# Side-chain choices in a minibinder for a bacterial nucleotidyl transferase

The starting design is an 84-residue minibinder that lays two helices against its target, a bacterial polymerase nucleotidyl transferase domain-containing protein.

Target sequence: MTTSHDIRTLIQIIVNKLVAEYAPKQVILFGSYAYGAPGPDSDIDLLIIKETPERFIDRWMAVKRILTGTHPSVPLEAIVLTPDEIEKRLAVGDQFIKEIFNKGEVLYAA

Starting design: EDVSGYSPAQKAAYQKRVRKVYRKKLRKFKKAAQKKLNRMLARAAKLGNSADGNKLMDEIEEHMIGVARGMTELDKKFMRLINQ

Modelled complex:
């Protein structure tokens, strides 16, 4: 049956758990829920910035483990990039990363 | 479709039709993306920390970033249609 679908409350729960268990530098909401037209099939899309030596896939898996059970009715995708990786992408003019910083909603900054 | 002369009810009906098409496209995009990711992950598990495995990790990263980008591009096209 239907659970509460207050997306903002769910996003806050997710951010609180990430801060407590992953200790990111920043969490930025992008995509449909930040500046698009969200619907039943829309993901919560997060850019997580964290200084870490882990490989991209291992960061992604760690976040998936941390967030297991928090969003049973809402799909969620997270991308974890290091500050250096962001700097390198911006230096080559990555328009996707630029848009996230221009239009995204900063949910947490350490 | 030009909606400039539509009544509020006609605009609402138009937006509903456009949203339905967008949601279908989004579902298909995500399904294809997940299928490709699953194949890449299965292959990565076999390769381990080899040079070929490290190359595949780079491909997985670019695939996952590309999926996020593609979803935002679909949403932008949808937003342009409903905001005209």
């Amino acid at each position: 049956m239907t659970t509460s679908h207050d997306i903002r409350t769910l996003i806050q729960i997710i951010v609180n758990k990430l801060v407590a268990e992953y200790a990111p530098k920043q969490v930025i909401l992008f995509g449909s829920y930040a500046y698009g037209a969200p619907g039943p099939d829309s993901d919560i899309d997060l850019l997580i910035i964290k200084e870490t030596p882990e490989r991209f896939i291992d960061r992604w898996m760690a976040v998936k483990r941390i967030l297991t059970g928090t969003h049973p009715s809402v799909p969620l995708e997270a991308i974890v990039l290091t500050p250096d990786e962001i700097e390198k992408r911006l230096a080559v003019g990555d328009q996707f990363i630029k848009e996230i910083f221009n239009k995204g909603e900063v949910l947490y900054a350490a | 479709e030009d909606v400039s002369g539509y009544s509020p009810a006609q605009k609402a009906a138009y937006q509903k039709r456009v949203r339905k098409v967008y949601r279908k496209k989004l579902r298909k995009f995500k399904k294809a993306a997940q299928k490709k990711l699953n194949r890449m992950l299965a292959r990565a598990a076999k390769l381990g920390n080899s040079a070929d495995g490290n190359k595949l990790m780079d491909e997985i990263e670019e695939h996952m970033i590309g999926v996020a980008r593609g979803m935002t591009e679909l949403d932008k096209k949808f937003m342009r249609l409903i905001n005209q």

The binder's first helix faces an acidic target loop containing Asp41 and Asp43. Its second helix covers the target's hydrophobic Phe30, Phe56, Ile79 and Phe96, and the connecting loop reaches target Arg55. All structures and binding effects here are computed predictions, not laboratory measurements.

Each step alters the template, meaning the best design so far, and is compared with it.

## 1. Positions 26 and 30

Binder Leu26 rests against target Asp41, and binder Lys30 forms a salt bridge with target Asp43. What follows from changing leucine 26 to asparagine and lysine 30 to histidine?

The variant is predicted to bind far more weakly and is dropped. It has no reliable placement on the target. Histidine, shorter and mostly neutral, probably cannot replace the salt bridge, though either change could be responsible.

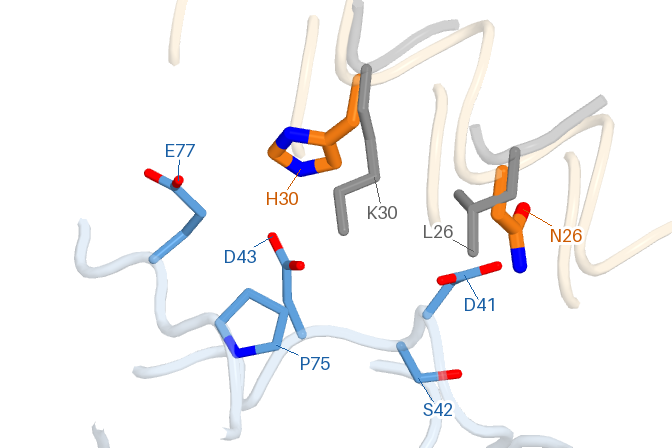
Leucine 26 to asparagine and lysine 30 to histidine, overlaid on the template's pose, with old side chains gray, new ones orange and target residues, including Asp41 and Asp43, blue. Here and below, any dashes link polar atoms that lie close in one sampled model; a bond that most other predictions lack is treated as absent in the text.

## 2. Positions 30 and 71

The binder's Lys30 and Met71 both meet target Asp43, by charge and by packing respectively. How does the design fare with lysine 30 to asparagine and methionine 71 to histidine?

The pair is predicted to diminish binding sharply, so the template stands. The new contacts are uncertain, but neither replacement offers a dependable positive charge, which may leave the aspartate without a partner.

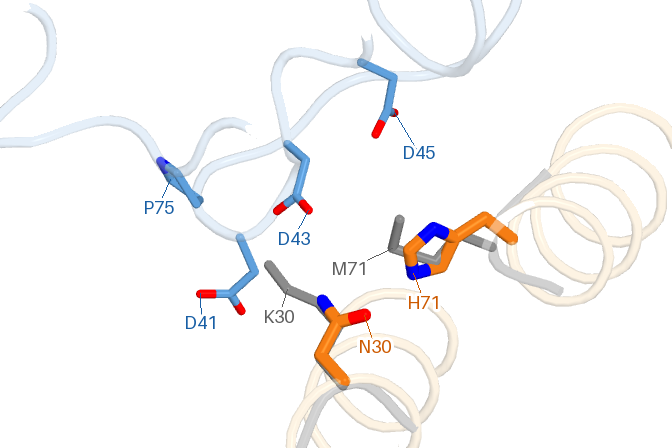
Lysine 30 to asparagine and methionine 71 to histidine, overlaid on the template's pose near target Asp41, Asp43 and Asp45.

## 3. Positions 23 and 30

Binder Arg23 lies against target Pro40, near the bridge from binder Lys30 to target Asp43. What is the effect of arginine 23 to tyrosine with lysine 30 to leucine?

Much weaker binding is predicted, and neither change is kept. No trustworthy arrangement emerges. Leucine preserves some of lysine's hydrocarbon bulk, so lost charge beside the acidic loop is a plausible cause.

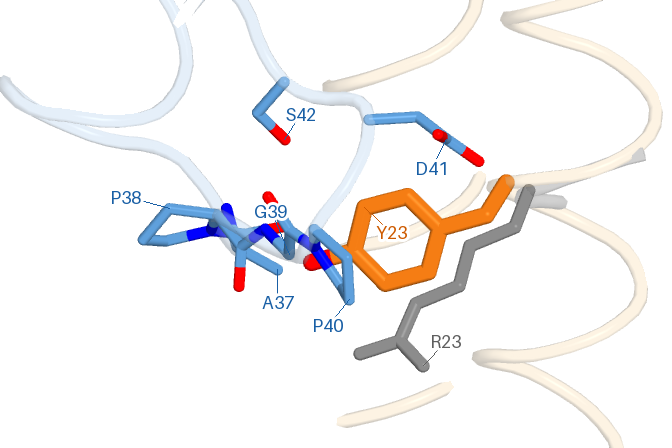
Arginine 23 to tyrosine, overlaid on the template's pose near target Pro40 and Asp41.

## 4. Position 62

Glu62, in the binder's second helix, makes a salt bridge with target Arg89. What does glutamate 62 to proline do?

Predicted binding stays about the same, and the template keeps glutamate. Proline makes no lasting target contact, while binder Ile60 now touches target Ile57. The bridge appears dispensable, although the contacts do not explain why a residue that usually disrupts helices is tolerated.

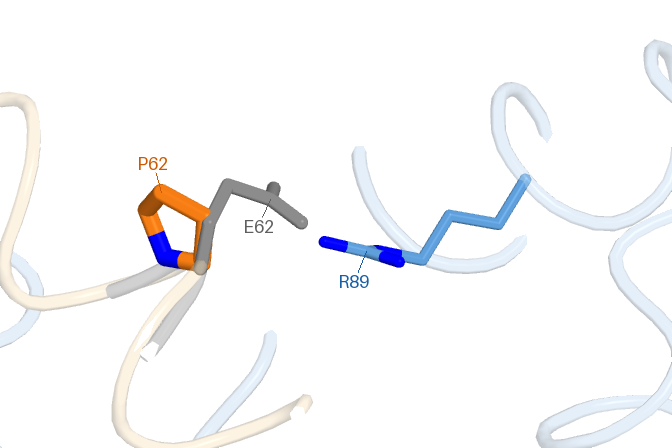
Glutamate 62 to proline, beside target Arg89.

## 5. Positions 19 and 61

Binder Arg19 grazes target Ala37 and Pro38. Binder Glu61 touches the target's Phe56 and pairs with its Arg89, close to its like-charged Glu85. What comes of arginine 19 to lysine with glutamate 61 to aspartate?

These changes are predicted to diminish binding greatly and are discarded. The variant cannot be placed with confidence. Both charges are preserved, so reach may matter: aspartate could be too short for glutamate's contacts. A role for position 19 cannot be excluded.

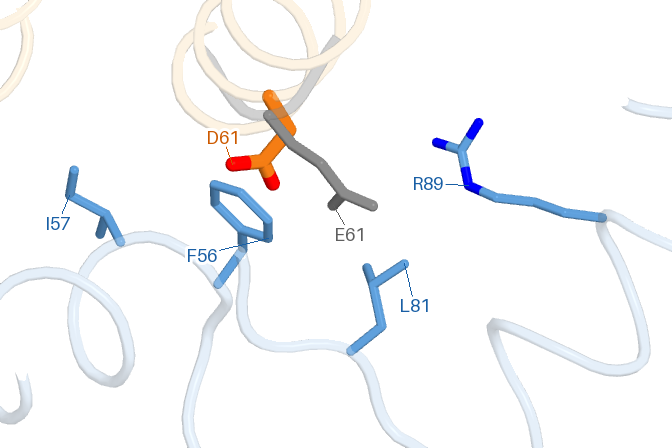
Glutamate 61 to aspartate, overlaid on the template's pose near target Phe56, Leu81 and Arg89.

## 6. Position 78

Binder Phe78 sits against Ala37 in a target loop. How does phenylalanine 78 to tryptophan compare?

It is predicted to bind about equally well and is not adopted. The larger ring finds no steady partner. Binder Ile60 and Met71 gain contact with target Ile57 and Glu77, respectively, but losses, including the bridge from binder Arg27 to target Asp41, may offset this.

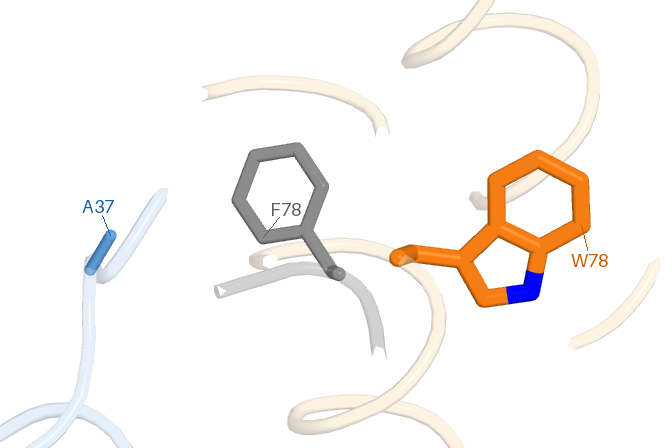
Phenylalanine 78 to tryptophan, beside target Ala37.

## 7. Position 69

Binder Arg69 leans on target Phe96 and lies near the positive charge of target Arg89. What results from arginine 69 to methionine?

Little difference in binding is predicted, so arginine stays. Methionine keeps the ring contact and removes the like-charge pairing. Meanwhile, binder Ala68 shifts from target Phe30 to Ile79, and binder Asp75 loses its hydrogen bond to the backbone of target Ala37. These effects may cancel.

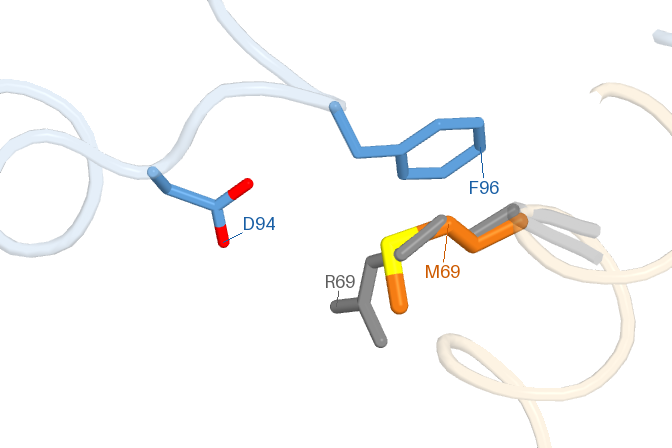
Arginine 69 to methionine, with target Asp94 and Phe96.

## 8. Positions 23 and 30

The template's Arg23 touches target Pro40, and its Lys30 pairs with target Asp43. What happens with arginine 23 to tryptophan and lysine 30 to histidine?

This variant is predicted to bind much more weakly and is set aside, with no dependable pose to inspect. Every variant lacking Lys30 has fared similarly, suggesting that its salt bridge is an anchor, although it has never been changed alone.

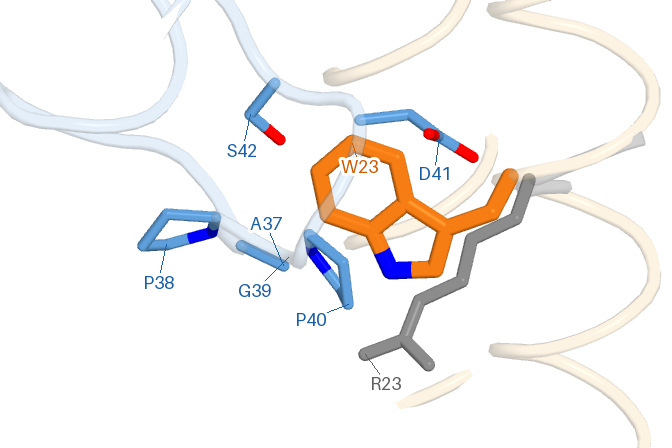
Arginine 23 to tryptophan, overlaid on the template's pose near target Pro40 and Asp41.

## 9. Position 78

The ring of binder Phe78 contacts target Ala37. What is the effect of phenylalanine 78 to glutamine?

The change is predicted to boost binding, and Gln78 enters the template. Glutamine only brushes the alanine, so direct contacts do not account for the gain. A flexible polar side chain may suit this edge of the interface better than either aromatic ring.

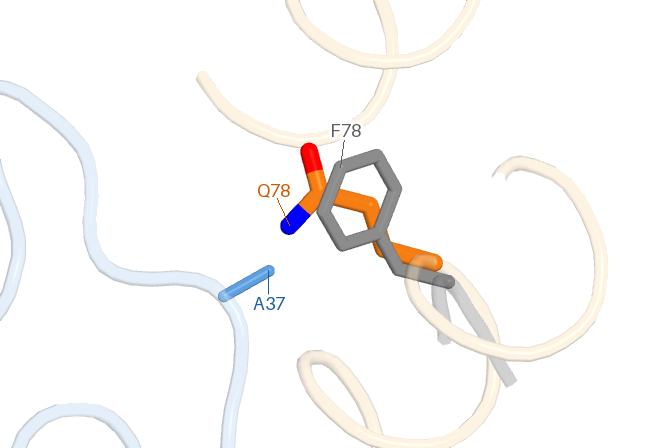
Phenylalanine 78 to glutamine, beside target Ala37.

## 10. Position 37

In the current template, binder Leu37 makes only glancing contact with target Trp60. What does leucine 37 to phenylalanine bring?

Predicted binding is essentially unchanged, and leucine remains. The ring settles against target Ile57 and Trp60. This hydrophobic patch seems to have room for more bulk without rewarding it.

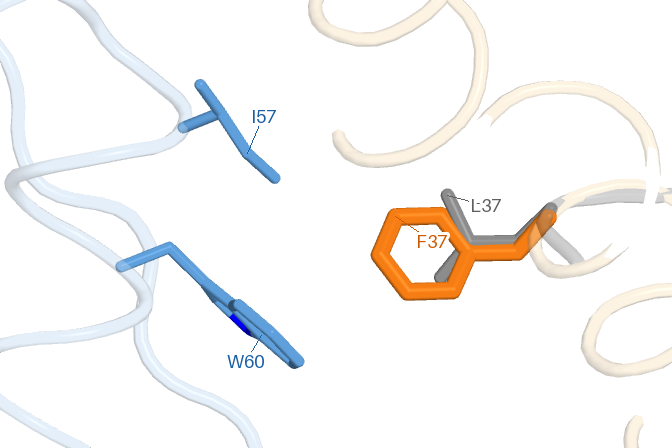
Leucine 37 to phenylalanine, with target Ile57 and Trp60.

## 11. Position 57

Binder Met57, early in the second helix, rests on target Ile57. How does the design respond to methionine 57 to serine?

It is predicted to bind more tightly, and Ser57 is carried forward. Serine touches the target's Arg55 and Ile57 and hydrogen-bonds to its backbone at Phe56 and Ile57. Binder Asn49 and the backbone of binder Gly48 gain hydrogen bonds to target Arg55, and binder Leu41 reaches target Trp60, though binder Ile65 leaves target Phe56. The small hydroxyl side chain probably satisfies exposed backbone groups where a target helix begins, while letting its neighbors approach.

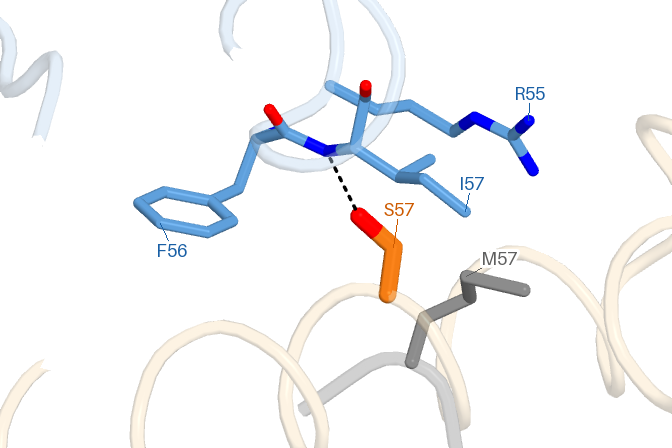
Methionine 57 to serine, with target Arg55, Phe56 and Ile57.

## 12. Positions 62 and 72

Binder Glu62 pairs with target Arg89, while binder Thr72 skims target Phe30, Gly31, Phe96 and Glu99. What follows from glutamate 62 to arginine with threonine 72 to isoleucine?

Binding is predicted to hold roughly level, so neither change is retained. Isoleucine nestles against both phenylalanines, but arginine has no stable target contact, and binder Ile65 loses touch with target Leu81 and Arg89. Added hydrophobic contact may balance the losses.

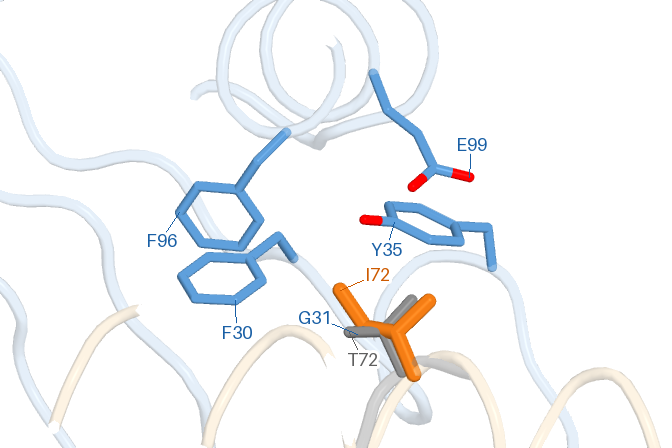
Threonine 72 to isoleucine, with target Phe30, Phe96 and Glu99.

## 13. Positions 61 and 71

Binder Glu61 lies on the target's Phe56 and Leu81, bridged to its Arg89 and near its Glu85. Binder Met71 touches target Asp43. What do glutamate 61 to arginine and methionine 71 to lysine do together?

They are predicted to boost binding, and both join the template. Binder Lys71 forms salt bridges with target Asp43 and Asp45. Binder Arg61 preserves the packing and pairs with target Glu85, although both it and binder Arg69 now sit near the like-charged target Arg89. Better charge matching is the likely reason, but neither change can be credited alone.

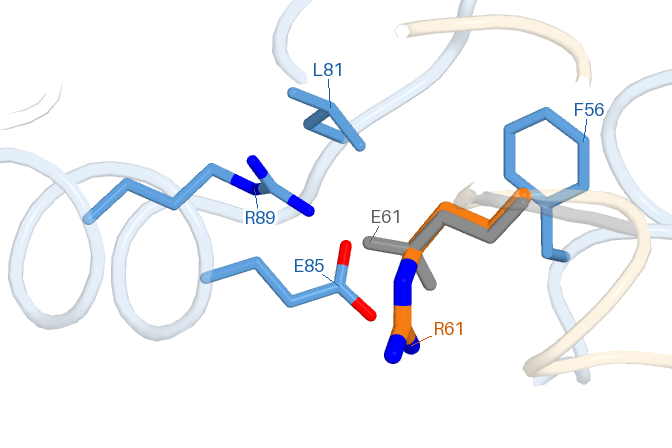
Glutamate 61 to arginine, with target Phe56, Leu81, Glu85 and Arg89.

## 14. Positions 57 and 68

Binder Ser57 hydrogen-bonds to the target backbone at Phe56 and Ile57, and binder Ala68 meets target Phe30 and Phe96. What comes of serine 57 to threonine with alanine 68 to leucine?

The variant is predicted to bind more weakly, leaving the template as it is. Threonine keeps the bond to target Ile57 but loses the one to Phe56. Leucine adds contact with target Ile79, which binder Ile65 gives up. Either larger side chain may crowd a close fit.

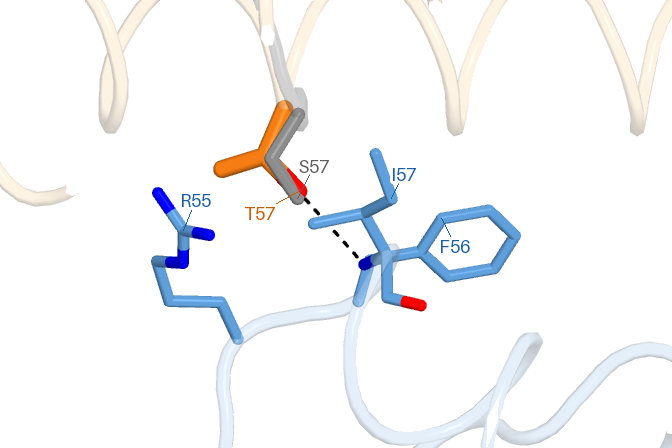
Serine 57 to threonine, with target Arg55, Phe56 and Ile57.

## 15. Position 54

Binder Asn54 lies along target Arg55 and hydrogen-bonds to it. How does asparagine 54 to glutamate fare?

No appreciable shift in binding is predicted, and asparagine stays. Glutamate still touches the arginine but loses the hydrogen bond and forms no salt bridge. Opposite charges probably need suitable geometry as well as proximity.

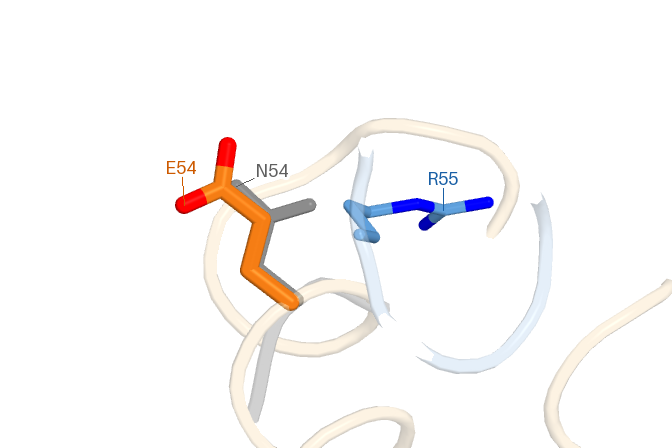
Asparagine 54 to glutamate, beside target Arg55.

## 16. Position 78

In this template, binder Gln78 hydrogen-bonds to the backbone of target Ala37. What results from glutamine 78 to lysine?

The two designs are predicted to bind about equally, so glutamine is retained. Lysine keeps the hydrogen bond and also rests against the alanine, suggesting that either flexible hydrogen-bond donor can serve.

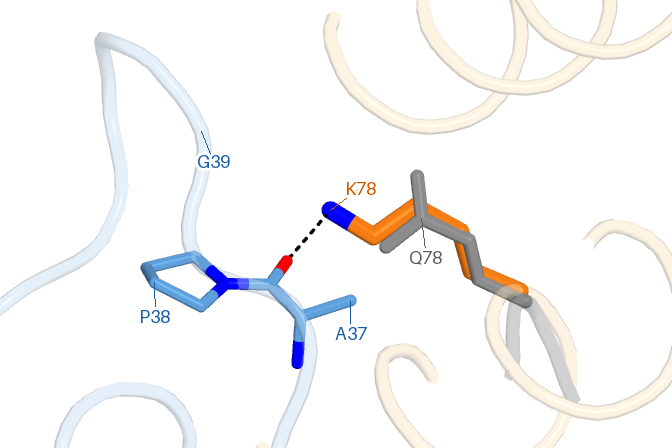
Glutamine 78 to lysine, with target Ala37, Pro38 and Gly39.

## The resulting design

The best design overall combines phenylalanine 78 to glutamine, methionine 57 to serine, glutamate 61 to arginine and methionine 71 to lysine. It is predicted to bind far more tightly than the start, with a confidently modelled interface.

Final sequence: EDVSGYSPAQKAAYQKRVRKVYRKKLRKFKKAAQKKLNRMLARAAKLGNSADGNKLSDEIREHMIGVARGKTELDKKQMRLINQ

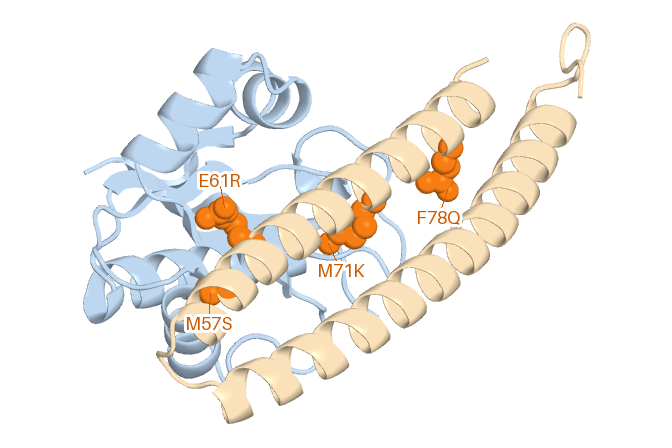
The final complex, with the target pale blue, the binder pale orange and side chains that differ from the start as orange spheres.

## What this target wants from a binder

The predictions favor long, positively charged side chains facing the target's acidic patch: binder Arg23 and Arg27 at target Asp41, binder Lys30 at target Asp43, and binder Lys71 at target Asp43 and Asp45. Beside these, the binder's nonpolar Met64, Ile65 and Ala68 cover the surface around target Phe30, Phe56, Trp60 and Phe96.

They also favor a small hydrogen-bonding serine at binder position 57, against the target backbone, and a flexible polar residue over an aromatic one at 78. Position 61 appears to suit a long side chain, such as arginine, that can lie on target Phe56 and still reach a charged partner.

Extra bulk at binder position 37 and removal of the charge at 69 bring no clear predicted benefit, while the salt bridge at 62 seems optional. The predictions argue against replacing Lys30, shortening residue 61, or enlarging residues 57 and 68 together, though each of these cautions rests on paired changes.